Client: A methionine sits amid this site, next to a second one and fringed by aspartates. The target is the microcin J25-processing protein McjB C-terminal domain-containing protein from Gammaproteobacteria, possibly just one domain of it.

Target: MINEEWFSELETVLFVLEGCQVDCDGMTYLVSHLLKQANVEHCCMFGYVTEKSSGDVVTPHCWITLPGDYIVDLRLRMWLGDFDHIPHGVFKSSCTPDIVYEGKGLRDSNLDVDTLDMMSDGRLSHVKVPSLFY

Starting nanobody: QVQLQESGGGLVQPGGSLRLSCAASGSIFRIYLMGWYRQVPGKERELVATISRSGYTRFADSARGRFTISRGNAKNTVYLQMNNLKPEDTAVYYCWSLSFGGGPRETWGQGTQVTVSS

Backbone model:
């Protein structure tokens, strides 16, 4: 059973990856690798994001969905601006009704850990996803 | 589609140097990693060196201290400077890249022969 504190802890450890020189697609596969290591159910998504109030659309875009309608997205503010009303990190989609994610699932990657670590400039080995059960 | 074009291979005496070059073309997606692998006939292809966009590098133990790798991000080029070459460095050297476009995509060059012989 996953509680809200776990999602906050996940966000904190994933922020180690913010400085990586990857776009949303590379970030999605880095985070997916970490979630797989922790046996956390998730889906990698490909599609677009609409800010309803402005009509702005970010396409193409990649993100992760987690159980409980949570989203992982560390790259949306790159396009929509670094504002508090633009979500960033690990957040529940119902808490950001102005931001609409639409897409479909991506296939799993078979990239090995050394390749993924290179993509993260060596940061990946320093991230541990918190345990789902205490 | 990404295409990789290698150049700079050839015959060199032990202790000599060669510089391999590779240019990527046709990519509309960011190339995250570039690098070099090598293969001796009858053996598995092995890593020589890789480099990230920020210049973070990884070398095989056999190459460390003798080889250097660099890249030009604007033109998607990668270079391998090989110094103090030994007969055991004789192999076909393949340029390699990793990009994304609806998923991860590895691309390989056709290879360039490096021969170290007296």
């Amino acid at each position: 059973m996953i509680n809200e504190e776990w999602f906050s802890e996940l966000e904190t450890v994933l922020f180690v990856l913010e400085g990586c020189q990857v776009d949303c697609d590379g970030m999605t596969y880095l985070v997916s690798h970490l979630l797989k290591q922790a046996n956390v159910e998730h889906c990698c998504m490909f599609g677009y994001v609409t800010e309803k109030s402005s009509g702005d659309v970010v396409t193409p875009h990649c993100w992760i969905t987690l159980p409980g309608d949570y989203i992982v997205d560390l790259r949306l503010r790159m396009w929509l601006g670094d504002f508090d009303h633009i979500p960033h990190g690990v957040f529940k989609s119902s808490c950001t009704p102005d931001i609409v994610y639409e897409g479909k699932g991506l296939r799993d990657s078979n990239l090995d850990v050394d390749t993924l670590d290179m993509m993260s400039d060596g940061r990946l080995s320093h991230v541990k996803v918190p345990s789902l059960f205490y | 589609q990404v295409q990789l074009q290698e150049s700079g291979g050839g015959l060199v005496q032990p202790g000599g140097s060669l510089r391999l070059s590779c240019a990527a073309s046709g990519s509309i997606f960011r190339i995250y990693l570039m690098g070099w692998y090598r293969q001796v006939p009858g053996k598995e292809r092995e890593l020589v060196a890789t480099i990230s966009r920020s210049g973070y590098t990884r070398f095989a133990d056999s190459a460390r201290g003798r080889f250097t790798i660099s890249r030009g991000n604007a033109k998607n080029t990668v270079y391998l400077q090989m110094n103090n070459l030994k007969p055991e460095d004789t192999a076909v050297y393949y340029c390699w890249s990793l990009s994304f476009g609806g998923g991860p995509r590895e691309t390989w060059g056709q290879g360039t022969q490096v021969t170290v012989s007296s």

Consultant: That is the target's helical Met118, beside Met119. Numbering runs sequentially along each chain, without an antibody scheme. All structures and binding effects here come from prediction, not laboratory measurement. Mutations are in the binder, and the template is the best design so far.

Client: Would Arg58His/Phe100Tyr help or hurt the interaction?

Consultant: Hurt, badly, by prediction. In CDR2, Arg58 forms salt bridges with the target's Asp114 and Asp117 and leans on Met118. In CDR3, Phe100 nestles against target Asp25, Tyr29, Leu111 and Met119. Histidine is shorter and mostly neutral, and tyrosine may bury a hydroxyl. The variant cannot be placed reliably, and either could be responsible.

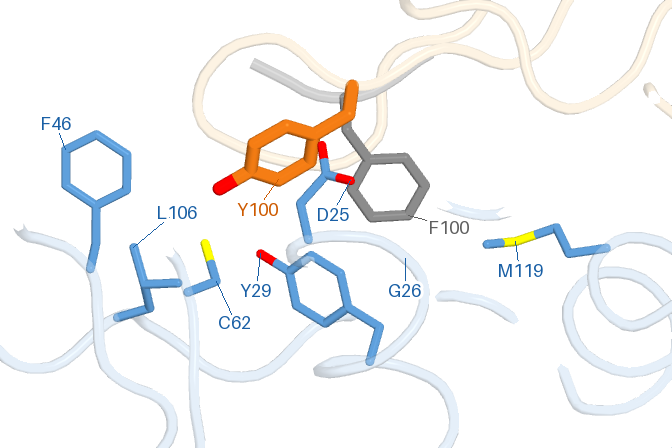
Phe100Tyr near target Asp25, Tyr29 and Met119, with the old side chain gray, the new one orange and target residues blue. Each close-up shows one of several predicted models, with close polar atoms joined by dashes; the text follows the consensus of the predictions, so the two can differ.

Client: Would you keep Ser52Pro/Leu98Ser or drop it?

Consultant: Drop it; predicted binding suffers severely. Ser52 in CDR2 hydrogen-bonds to target Asp121, and Leu98 in CDR3 covers target Leu111 and Met119. No dependable pose emerges, but proline lacks the hydroxyl and serine offers little hydrophobic surface.

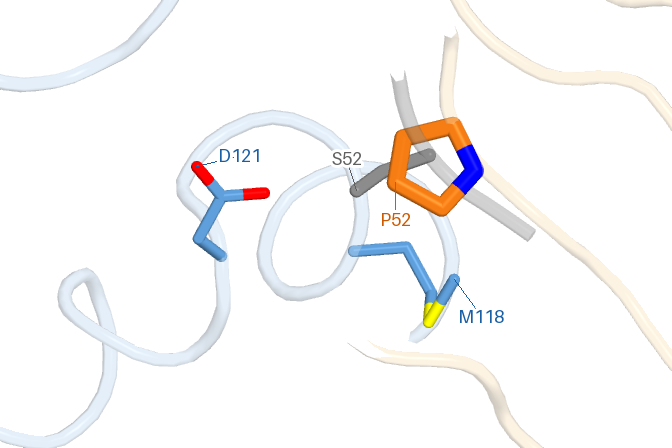
Ser52Pro, laid onto the template's pose, with target Met118 and Asp121.

Client: Is Tyr56Phe/Leu98Ala an upgrade or a downgrade?

Consultant: A steep predicted downgrade, with the binding geometry left uncertain. Tyr56 in CDR2 lies across target Met118, Asp121 and Gly122. Phenylalanine preserves the ring, so I suspect the shortening of Leu98, though the pair cannot prove it.

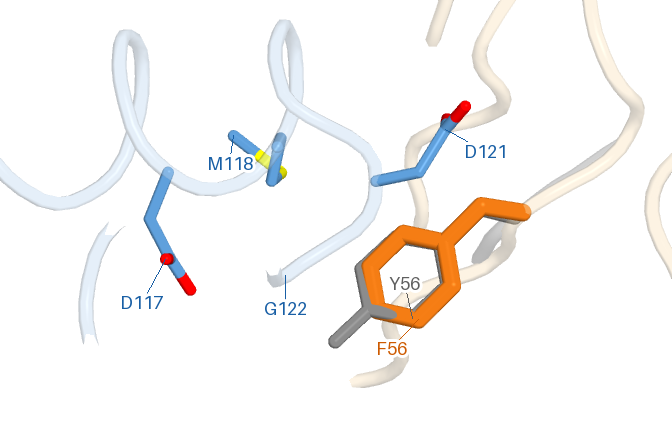
Tyr56Phe beside target Met118, Asp121 and Gly122.

Client: Would Tyr32Lys/Arg58Glu outcompete the template?

Consultant: No, it is expected to lose heavily. Tyr32 in CDR1 rests against target Val22, Gly26 and Met119, hydrogen-bonding to Asp25 and the Asp23 backbone. Lysine gives up that ring, while Glu58 would bring negative charge toward the target's Asp114 and Asp117. Both are plausible culprits, with no trustworthy pose to decide.

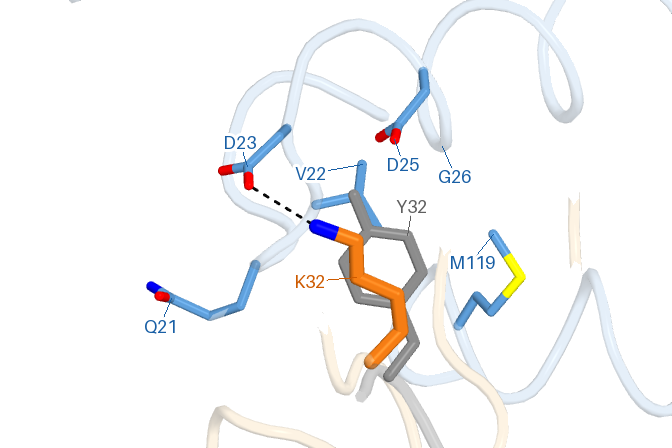
Tyr32Lys among target Val22, Asp23, Asp25, Gly26 and Met119.

Client: Does Arg58Ile/Leu98Val cost us anything?

Consultant: Yes, much of the predicted binding, and the complex is poorly defined. Isoleucine cannot replace Arg58's salt bridges, and valine may fall short of the target's Leu111 and Met119.

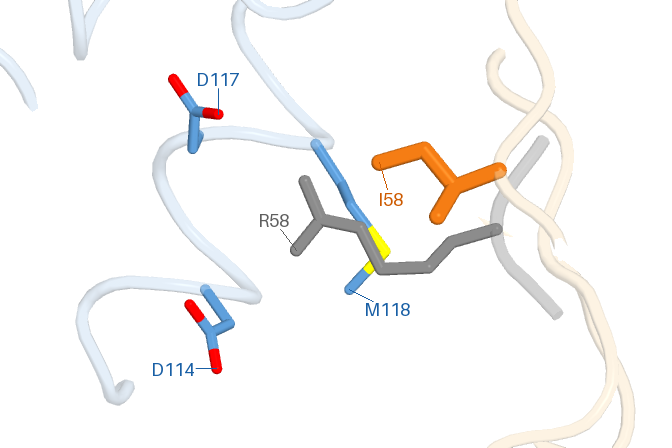
Arg58Ile with target Asp114, Asp117 and Met118.

Client: Would Tyr56Asn help or hurt?

Consultant: Hurt, the model says. Asparagine hydrogen-bonds to target Asp121 but surrenders the ring's packing there and against Met118 and Gly122. The binder's Tyr32 gains contact with target Asp25, while Leu98 loses Met119. Apparently the hydrogen bond does not repay the lost surface.

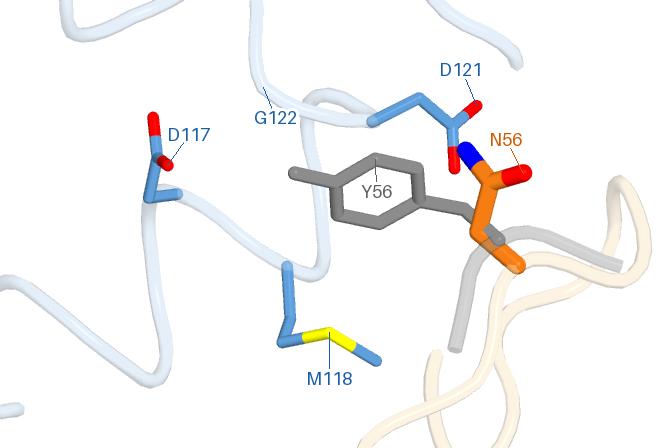
Tyr56Asn near target Met118, Asp121 and Gly122.

Client: Keep or drop Ile51Val?

Consultant: Either way; predicted binding hardly shifts, so the template stays. This CDR2 position only grazes target Met118 with either side chain, which probably makes the missing carbon unimportant.

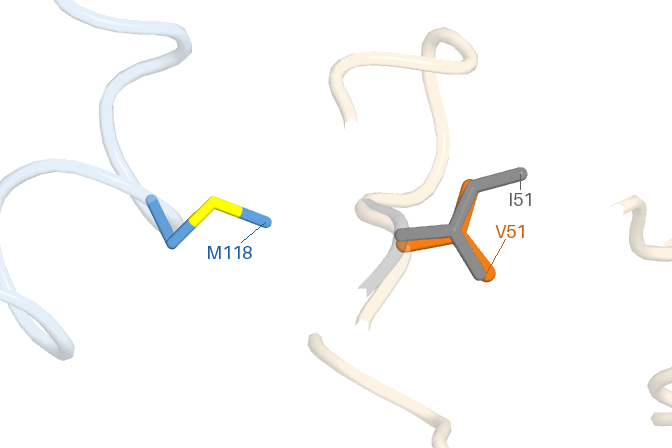
Ile51Val with target Met118.

Client: Is Leu33Ile/Gly103Lys an upgrade or a downgrade?

Consultant: A predicted downgrade. In CDR1, Ile33 meets target Thr115, Met118 and Met119 just as leucine does. In CDR3, position 103 still only brushes target Tyr29, and Phe100 even adds contact with target Gly26. The contacts don't explain the decline; altered branching or lost glycine flexibility might.

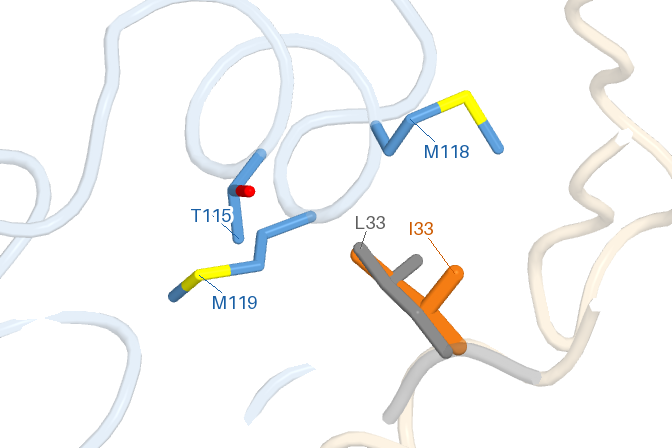
Leu33Ile against target Thr115, Met118 and Met119.

Client: Would Tyr56Leu/Phe100Tyr outcompete the template?

Consultant: No, it is predicted to trail far behind, without a credible pose. Leucine removes the flat ring over target Met118, and tyrosine adds polarity near Leu111 and Met119. Both designs containing Tyr100 fare poorly, but each carries another mutation.

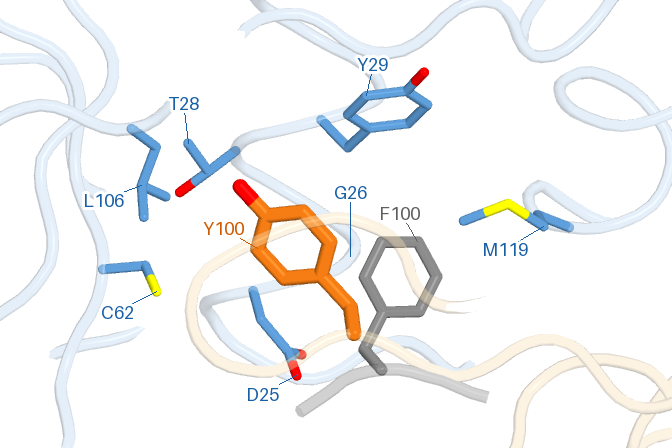
Phe100Tyr with target Asp25, Gly26, Tyr29 and Met119.

Client: Does Leu33Lys/Arg53Ser cost us anything?

Consultant: Yes, the computed loss is large and the placement unresolved. Arg53 in CDR2 has only slight contact with target Gln21, whereas Leu33 sits against both target methionines. Putting charge on that hydrophobic surface seems the likelier problem.

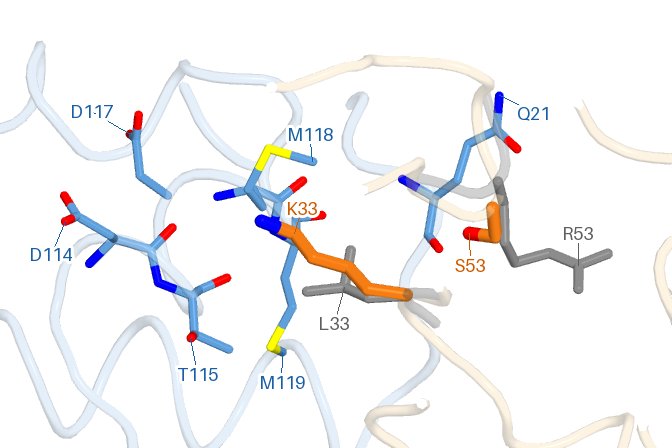
Leu33Lys/Arg53Ser, laid onto the template's pose, with target Gln21, Thr115, Met118 and Met119.

Client: Would Thr57Ser help or hurt?

Consultant: Help, according to the prediction, and this becomes the template. Both residues merely skim target Met118, so the contacts offer no explanation. Removing a methyl may let CDR2 settle between its neighbors Tyr56 and Arg58.

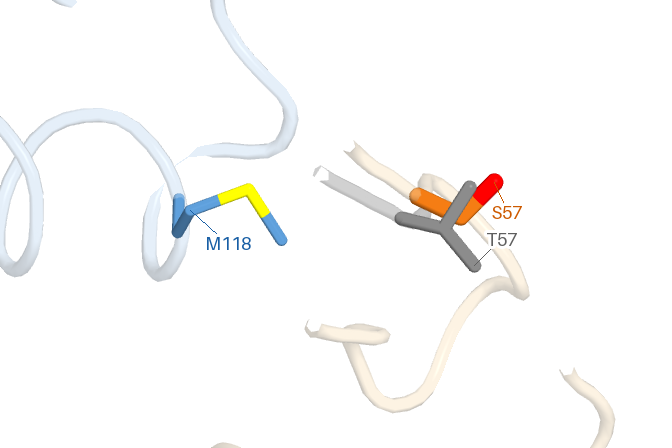
Thr57Ser near target Met118.

Client: Would you keep Ser54Thr?

Consultant: Drop it; modelled binding suffers. This CDR2 residue retains its hydrogen bond to target Asp121 and adds packing against Asp121 and Gln21, but the binder's Arg53 loses its contact with Gln21. The extra methyl may crowd the turn.

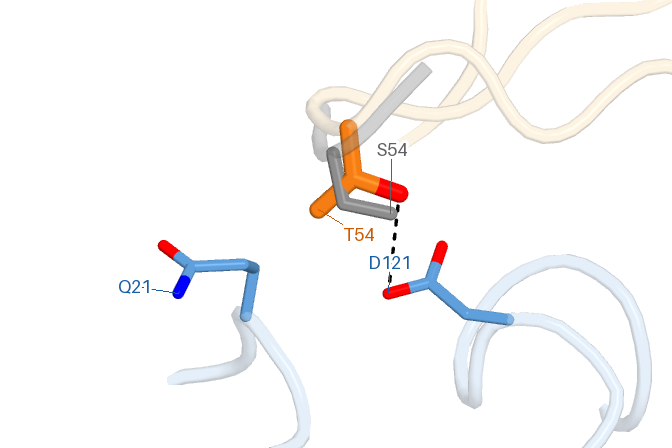
Ser54Thr beside target Gln21 and Asp121.

Client: Is Arg30Ser/Ser54Gly an upgrade or a downgrade?

Consultant: A predicted upgrade, and both mutations join the template. Position 30 in CDR1 trades a salt bridge with target Asp23 for a hydrogen bond, and Gly54 bonds to target Asp121 through its backbone. The binder's Tyr32 gains packing against target Asp25, Ser52 reaches Met118, and Arg53 hydrogen-bonds to the Gln21 backbone. Smaller residues may let the loops seat closer, consistent with the threonine result, though neither mutation can take the credit alone.

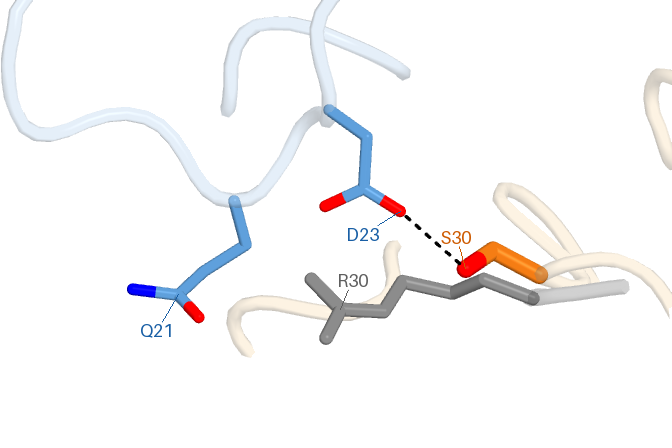
Arg30Ser with target Gln21 and Asp23.

Client: Would Phe29Tyr outcompete that template?

Consultant: Yes, it is expected to, so it carries forward. Neither ring at this CDR1 position touches the target consistently, and the binder's Ser30 loses its hydrogen bond to target Asp23. The contacts don't account for the gain; an effect on loop shape is only a guess.

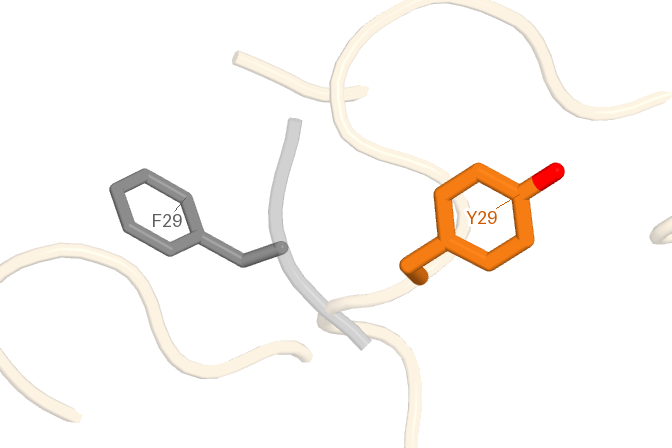
Phe29Tyr, with the earlier binder laid onto the new pose and no target residue close enough to draw.

Client: Does Tyr32Arg cost us anything?

Consultant: Yes, predicted binding falls sharply. Arginine touches target Asp23 and forms salt bridges with it and Asp25, but abandons Val22, Gly26 and Met119. Although the binder's Phe100 picks up Gly26, Arg53 loses its bond to the Gln21 backbone and Leu98 loses Met119. As the lysine design also suggests, this spot seems to need the ring more than a complementary charge.

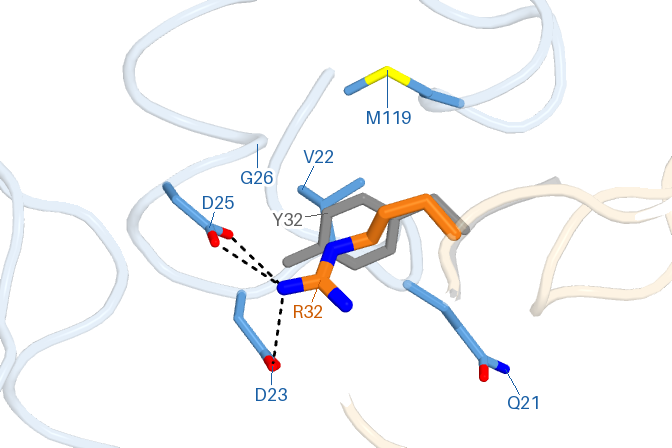
Tyr32Arg among target Val22, Asp23, Asp25, Gly26 and Met119.

Client: Would Tyr56Asn/Ser57Arg help or hurt?

Consultant: Hurt, greatly, in the prediction. Asn56 touches only target Asp121, giving up Met118 and Gly122, and Arg57 finds no stable partner where serine skimmed Met118. Asparagine alone already sets back an earlier template; arginine may add to that by displacing a favorable small residue.

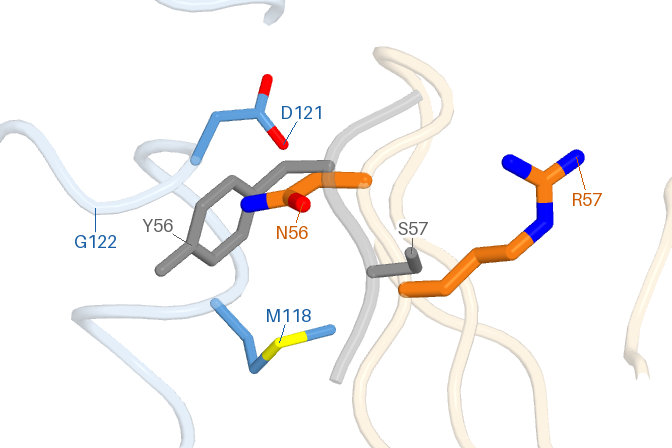
Tyr56Asn/Ser57Arg near target Met118, Asp121 and Gly122.

Client: Which design comes out best overall?

Consultant: Phe29Tyr/Arg30Ser/Ser54Gly/Thr57Ser, whose predicted binding far exceeds the start's, with a confidently modelled interface.

Final nanobody: QVQLQESGGGLVQPGGSLRLSCAASGSIYSIYLMGWYRQVPGKERELVATISRGGYSRFADSARGRFTISRGNAKNTVYLQMNNLKPEDTAVYYCWSLSFGGGPRETWGQGTQVTVSS

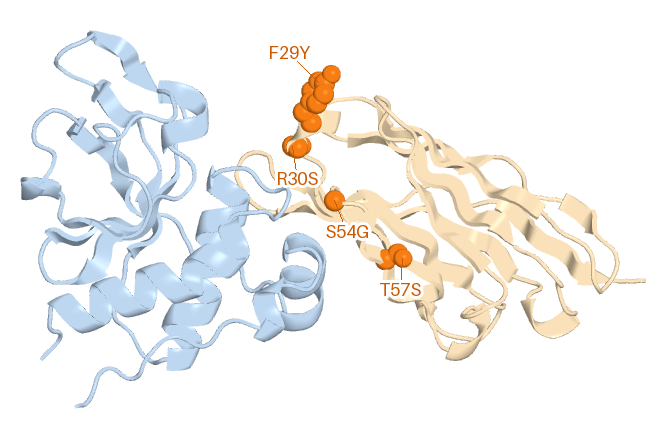
The final complex, with the target pale blue, the binder pale orange and side chains that differ from the start as orange spheres.

Client: So what does this target want from a binder?

Consultant: The predictions favor hydrophobic cover for its Met118, Met119 and Leu111, supplied by the binder's Leu33, Leu98 and Phe100, with Pro104 against target Ser109 and Leu111. They favor aromatic rings at binder positions 32 and 56, with Tyr32 also hydrogen-bonding to target Asp25 and the Asp23 backbone. Around that core, binder Arg58 pairs with target Asp117, Arg53 pairs with Asp23, and Ser52 hydrogen-bonds to Asp121. Small residues appear to suit binder positions 54 and 57, and perhaps 30, while tyrosine is preferred at 29.

They disfavor trading the Tyr32 or Tyr56 ring for a charged or small polar side chain, and adding bulk at 54. Shrinking Leu98, charging position 33, replacing Arg58 and adding a hydroxyl to Phe100 also look risky, although that evidence comes only from paired mutations.